# A minibinder on the helical face of a bacterial metal-sensing repressor

The surface covered by this 66-residue minibinder lies at the C-terminal end of a bacterial metal-sensing transcriptional repressor. It is formed by helices and their connecting loop, and mixes hydrophobic side chains with lysines, asparagines and acidic residues.

Target sequence: MCKKTHQHIHTETKAVLNRLSRAIGHMESIKTMVKNDRDCSEVLIQLAAVKSAINGIAKVILKDHMNHCIVNAIKANDNEVIEELKKAIDKFL

Starting binder: MSEKSKRKLFKSYLEKLEKFAKEKGKPSKEQIEIIKESLSLAISIPVEPKQADKLIELIKEILLNQ

Structure prediction before any mutation:
Amino acid sequence: MCKKTHQHIHTETKAVLNRLSRAIGHMESIKTMVKNDRDCSEVLIQLAAVKSAINGIAKVILKDHMNHCIVNAIKANDNEVIEELKKAIDKFL
Amino acid sequence: MSEKSKRKLFKSYLEKLEKFAKEKGKPSKEQIEIIKESLSLAISIPVEPKQADKLIELIKEILLNQ
């Protein structure tokens, strides 16, 4: 079970939160573009950029999870952790 | 399937994953299924720590270092 008994997530958590904050700010900017009747193609380009940023955040989280949890889950034959990883791969990749 | 047969299959999957890790671009659905099968197989046999590390390194390369 990799349930955060070590505090390595402190550093990755801050980096992830900063990236989330930037993505939220970008979305607020897109809302303003829509309110101001900006061209649909411009809005779609910005939405694509936010989608890419969210995928990058997900990859950071998954990389951290694999580095700190999944190797140990394999060694312990922890089926639950592995099944959760497989679901995350299906949803984000 | 016997444990010896599972070990052979696991080694075969590691070889496939090594080839996938050299490819550029987004992994195919077939490659993703092999990754998932490799994970399931890895928890069904006693793998060496070096093999577990290798499996995870390859999966990261295929999925996350594009």

Binder helix 2 lies along the target's Ile82, Leu85, Lys86 and Asp90, while helix 3 covers the stretch from Lys59 to Ile74 and reaches Ile89 and Leu93. Every structure and every effect on binding described here is computed by a model, not measured. Each step makes substitutions in the incumbent, the best binder so far, and is judged against it.

## Contacts along helices 2 and 3

Step 1 makes Ile32→Met/Ala52→Leu, and predicted binding is weaker. In the incumbent, Ile32 on helix 2 only grazes the target's Ile89, Asp90 and Leu93, while Ala52 on helix 3 rests against the target's Ile74. Leucine may be too large for that spot, but the variant has no reliable pose, and the two effects cannot be separated.

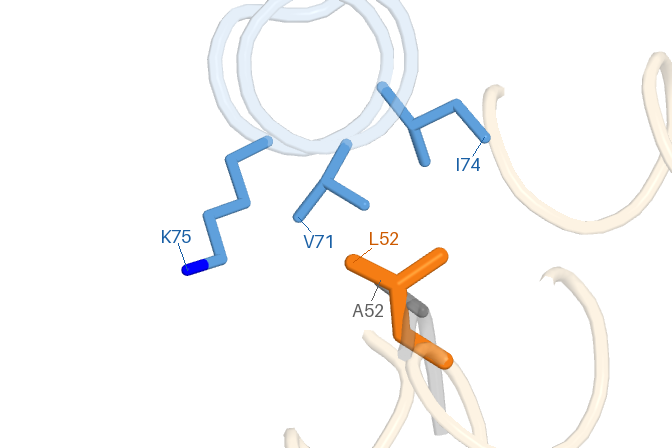
Ala52→Leu beside Val71, Ile74 and Lys75, with the old side chain gray, the new one orange and the target's residues blue. Only one of the repeated predictions is pictured each time, with dashes for its possible hydrogen bonds; the text counts only contacts that most of the models share.

With Leu64→Asn in step 2, the modelled interface deteriorates. Leu64, near the end of helix 3, lies against the target's Lys59, Leu62 and Lys63. The variant cannot be placed with confidence, but a short polar amide is probably a poor partner for a leucine and the hydrocarbon stems of lysines.

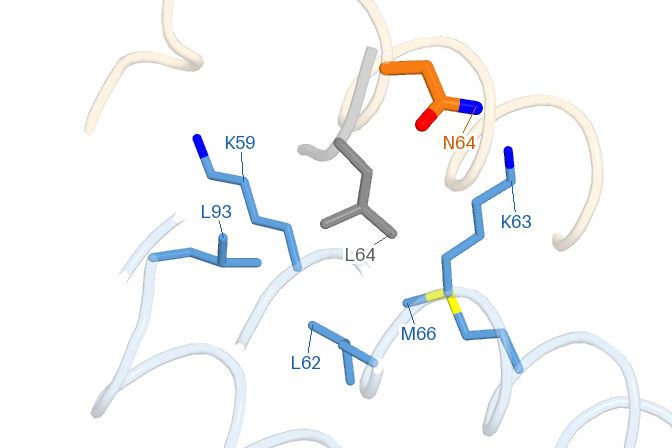
Leu64→Asn among the target's Lys59, Leu62, Lys63, Met66 and Leu93.

Step 3, Ile32→Val/Lys36→Phe, weakens predicted binding. Lys36 on helix 2 lies against the target's Lys86 and Asp90 and forms a salt bridge with the latter. Phenylalanine cannot supply that charge, which is a plausible cause, although position 32 also changes and the new pose is uncertain.

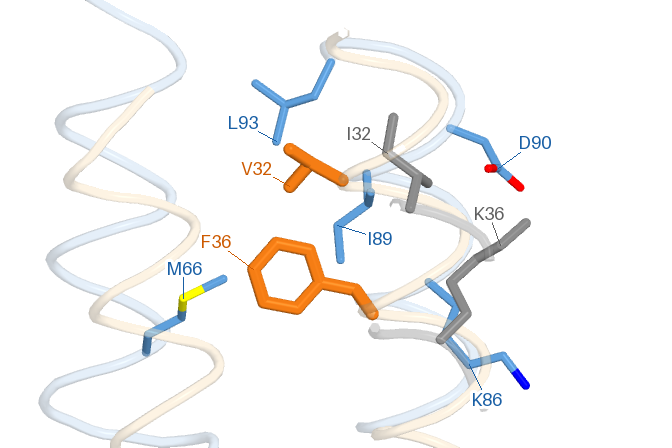
Ile32→Val/Lys36→Phe laid onto the incumbent's pose, near the target's Lys86, Ile89, Asp90 and Leu93.

## The Ile74 region and the Lys86–Asp90 edge

Step 4 introduces Ile43→Val/Pro49→Glu, and the modelled interface improves. Ile43 on helix 2 meets the target's Ile74, Asn77, Asn79 and Ile82; the smaller valine gives up Ile74 and gains Asp78, while the binder's Ala42 now touches Ile74. On helix 3, Pro49 hardly reaches the target's Lys75, whereas glutamate lies against it and forms a salt bridge. Either the charge pair or the repacking could explain the gain. Both substitutions enter the incumbent.

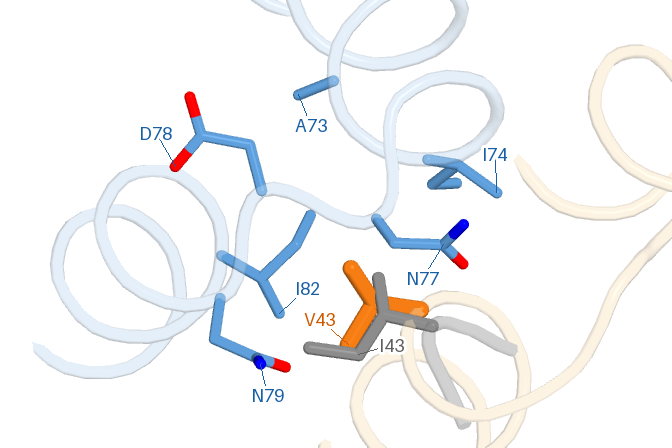
Ile43→Val beside the target's Ile74, Asn77, Asp78, Asn79 and Ile82.

Lys36→Ile stands alone in step 5, and predicted binding is much weaker. No dependable pose emerges, but the effect belongs to this one position. The likeliest reading is that a branched hydrocarbon cannot replace lysine's salt bridge with the target's Asp90.

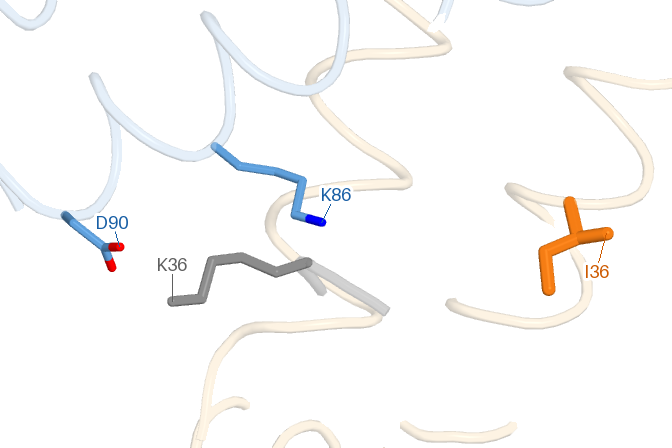
Lys36→Ile laid onto the incumbent's pose, next to the target's Lys86 and Asp90.

In step 6, Leu55→Tyr/Leu63→His, the modelled interface deteriorates sharply. Both sit on helix 3, where Leu55 just brushes the target's Ile74 and Leu63 nestles against its Ile89 and Leu93. A polar histidine may suit that hydrophobic patch badly, or tyrosine may be too bulky; the model offers no firm arrangement to decide between them.

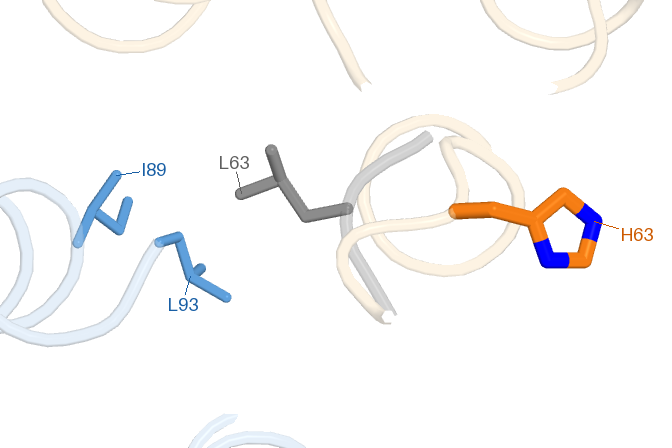
Leu63→His laid onto the incumbent's pose, facing the target's Ile89 and Leu93.

Lys36→Trp/Val47→Ile follows in step 7, with far weaker predicted binding. Val47, in a binder loop, makes only glancing contact with the target's Ile74. The variant's placement is unreliable, but tryptophan cannot form the salt bridge to the target's Asp90, so suspicion falls mainly on position 36.

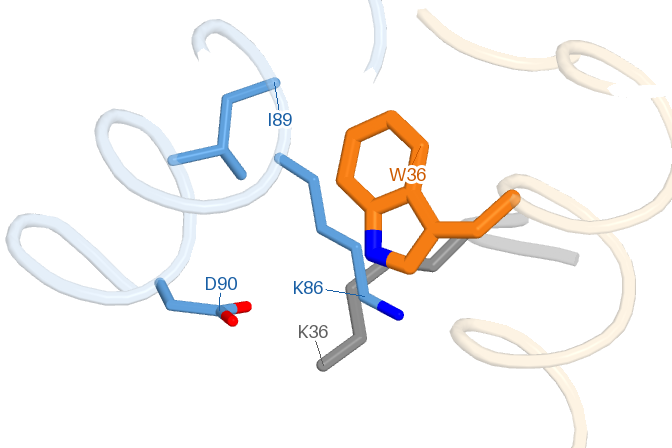
Lys36→Trp near the target's Lys86, Ile89 and Asp90.

Step 8 tries Ser40→Lys/Ala42→Leu, and the modelled interface deteriorates markedly. On helix 2, Ser40 hydrogen-bonds to the target's Lys86 and Ala42 touches its Ile74. Lysine would put positive charge beside positive charge, and leucine would add bulk where a methyl group already makes contact. With no trustworthy pose, both explanations remain conjecture.

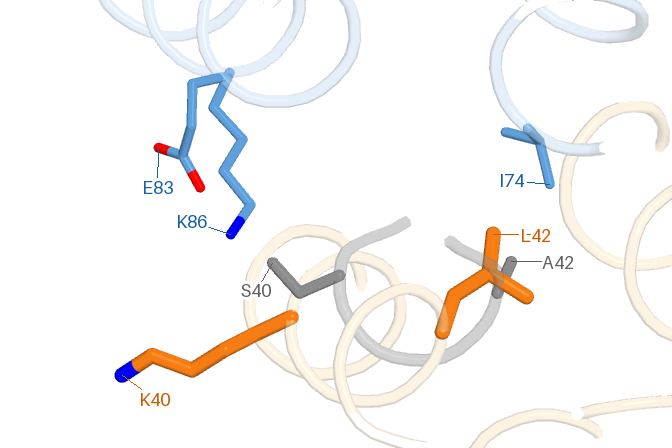
Ser40→Lys/Ala42→Leu with the target's Ile74, Glu83 and Lys86.

## Around Met66 and Leu93

Step 9 brings Ile32→Lys/Leu64→Phe, and predicted binding is stronger. Where Ile32 merely skims the target's Ile89, the longer lysine lies against Ile89 and Leu93 and hydrogen-bonds to the backbone of Leu93, the target's C-terminal residue. Phe64 keeps leucine's contacts with the target's Lys59, Leu62, Lys63 and Leu93 and extends to Met66, although the binder's Ala52 loses touch with Ile74. The added reach at either position could account for the result, and both substitutions are carried forward.

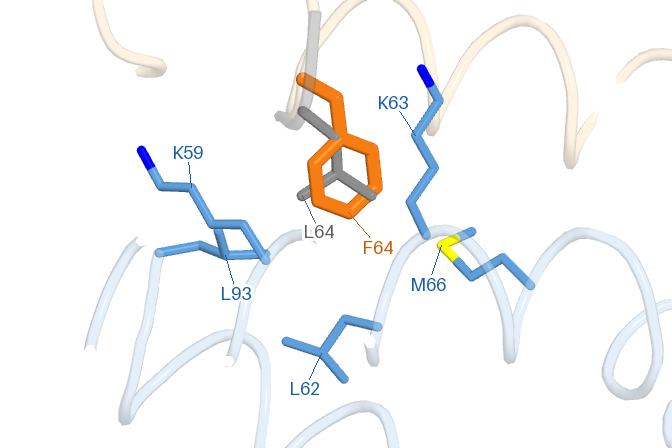
Leu64→Phe among the target's Lys59, Leu62, Lys63, Met66 and Leu93.

Under Lys36→Ile/Leu63→Phe in step 10, the modelled interface deteriorates. Ile36 touches the target's Lys86 and Ile89 but has no bridge to Asp90, while Phe63 meets the same Ile89 and Leu93 as leucine does. The binder's Glu33 is no longer close to the like-charged Asp90, and its Ala52 regains Ile74. These apparent benefits seem not to repay the lost salt bridge, though phenylalanine may share the blame.

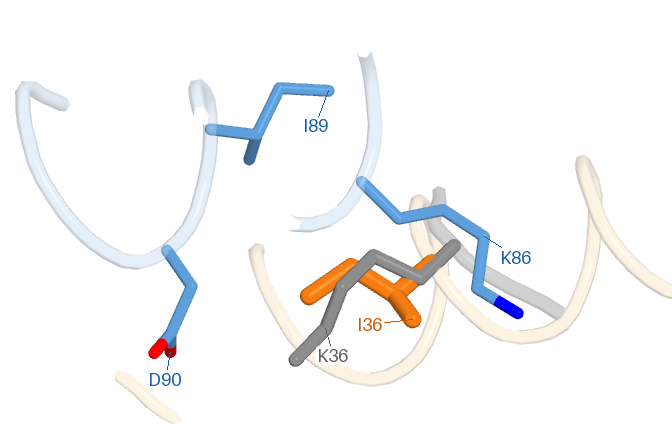
Lys36→Ile beside the target's Lys86, Ile89 and Asp90.

Step 11 is Ile59→Ser, and the modelled interface improves. Ile59 on helix 3 presses on the target's Met66, which serine scarcely reaches. Meanwhile the binder's Leu63 gains contact with Met66, and its Ala52 returns to Ile74. Removing bulk may let the helix settle more comfortably, so that giving up a contact helps its neighbours. Ser59 joins the incumbent.

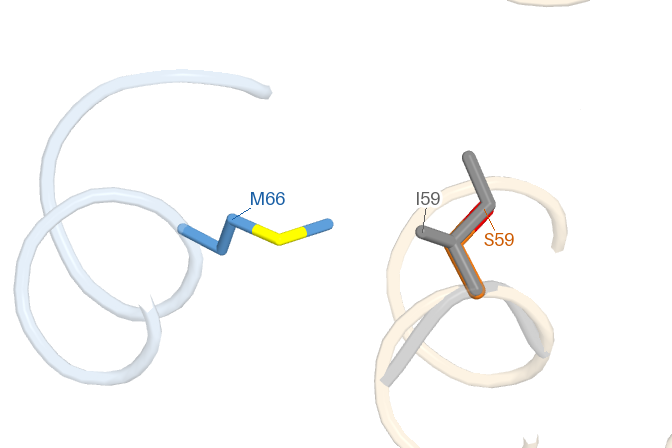
Ile59→Ser next to the target's Met66.

Predicted binding becomes much weaker with Glu49→Asp/Lys60→Leu in step 12. Glu49 holds the salt bridge to the target's Lys75, and Lys60, also on helix 3, lies along the target's Met66 and Asn67 and hydrogen-bonds to Asn67. Aspartate keeps the charge but may be too short, and a leucine side chain cannot donate a hydrogen bond. The variant's position is unresolved, and neither substitution is tested alone.

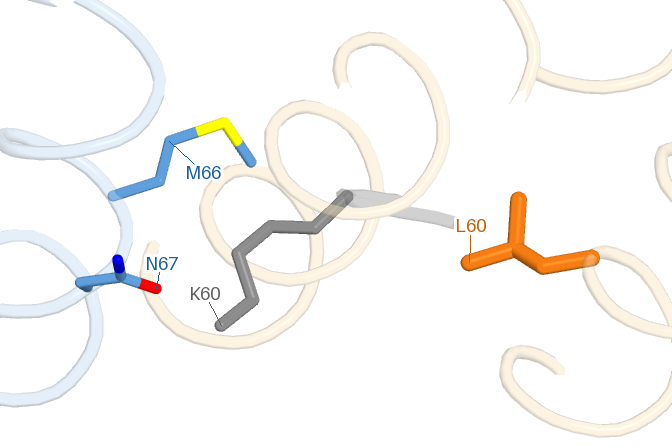
Lys60→Leu laid onto the incumbent's pose, by the target's Met66 and Asn67.

Step 13 combines Leu63→Phe/Phe64→Arg, and the modelled interface deteriorates greatly. Arg64 abandons the broad patch that phenylalanine covers and only grazes the target's Lys63, perhaps because the lysines there repel it. Phe63 keeps the target's Met66 and Leu93 but loses Ile89, and the binder's Ile56 comes away from Met66 and Ile74. New hydrogen bonds, from the binder's Phe63 and Gln66 to the target's Lys63 and from Gln66 to Leu93, apparently cannot offset the lost packing.

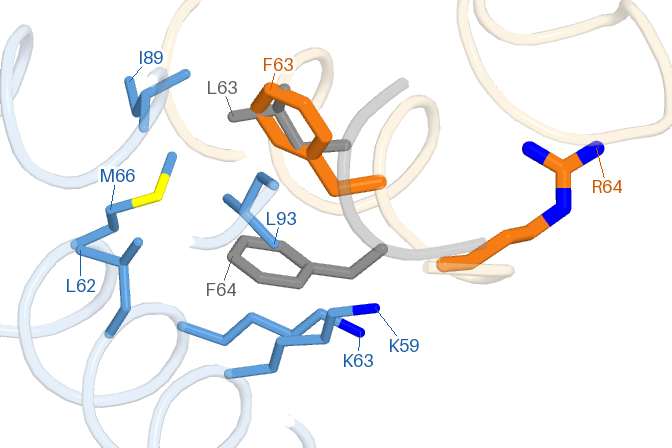
Leu63→Phe/Phe64→Arg with the target's Lys59, Leu62, Lys63, Met66, Ile89 and Leu93.

## The centre and margins of the interface

Ile56→Val, in step 14, leaves predicted binding essentially unchanged. Ile56 sits in the middle of helix 3 against the target's Met66, Ile70, Val71 and Ile74, and valine retains all but Ile74. That contact seems dispensable while the rest stay covered. The incumbent keeps isoleucine.

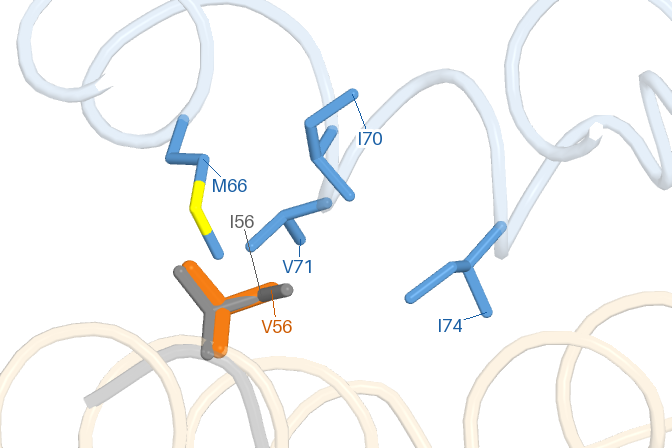
Ile56→Val facing the target's Met66, Ile70 and Val71, with Ile74 also drawn.

With Glu18→Arg in step 15, the modelled interface holds about level. Neither side chain at this helix 1 position makes lasting contact with the target, which probably explains why reversing the charge matters so little. A backbone hydrogen bond appears between the binder's Val43 and the target's Asn77 without evident benefit, and Glu18 stays.

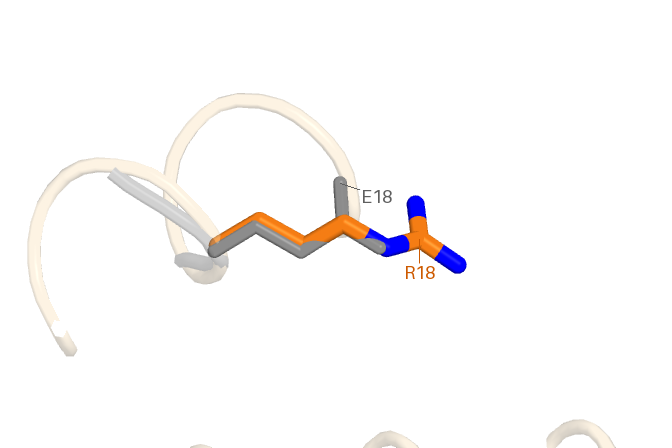
Glu18→Arg, with no target residue close enough to be drawn.

Step 16 applies Lys36→Trp/Val47→Ile to the present incumbent, and predicted binding is again far weaker. Tryptophan spreads over the target's Leu85, Lys86 and Ile89 but leaves Asp90, while Ile47 makes no steady contact. The binder's Leu39 and Ser40 gain contacts, yet its Lys32 stops packing against Ile89 and Leu93. Extra hydrophobic surface appears to be a poor exchange for the salt bridge and that packing.

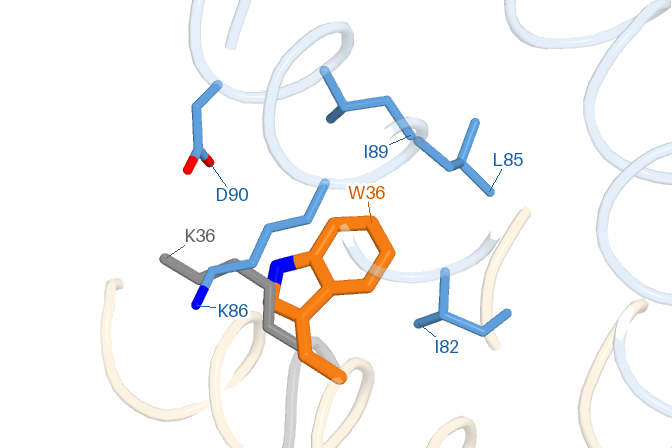
Lys36→Trp among the target's Ile82, Leu85, Lys86, Ile89 and Asp90.

## What the surface asks of a binder

The best design is the incumbent from step 11, carrying Ile32→Lys/Ile43→Val/Pro49→Glu/Ile59→Ser/Leu64→Phe. Its interface is modelled with confidence, and its predicted binding is far stronger than that of the starting binder.

Final binder: MSEKSKRKLFKSYLEKLEKFAKEKGKPSKEQKEIIKESLSLAVSIPVEEKQADKLIELSKEILFNQ

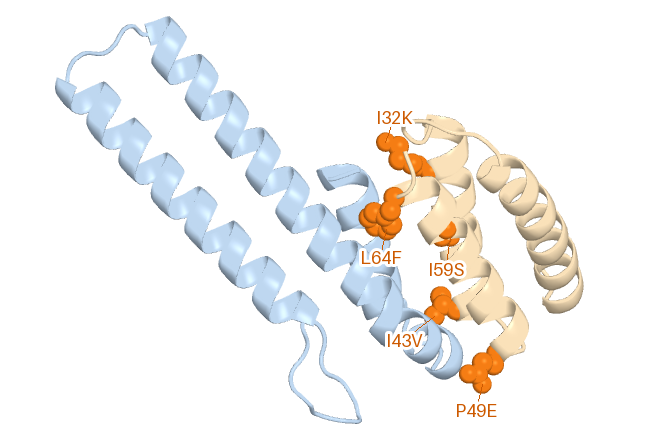
The whole final complex, with the target pale blue, the binder pale orange and the side chains that differ from the start as orange spheres.

The predictions favor a hydrophobic centre of well-matched size. The binder needs isoleucine or valine at 56 against the target's Met66, Ile70 and Val71, leucine at 63 against Ile89 and Leu93, and a large nonpolar residue at 64, preferably phenylalanine on the paired evidence. Serine does better than isoleucine at binder position 59. Leu39, Ala42, Val43 and Ala52 of the binder complete the packing along the target's Leu85, Ile74 and Ile82.

Around this centre, the predictions favor polar side chains that reach specific partners. The clearest is the binder's Lys36 with the target's Asp90. Support for Glu49 with the target's Lys75, Lys32 with the Leu93 backbone, Lys60 with Asn67 and Ser40 with Lys86 comes only from paired substitutions. The changes to avoid are hydrophobic replacements at binder position 36, polar or positive residues at 64 and, more tentatively, rings at 63 or added bulk at 42 and 52 beside the target's Ile74.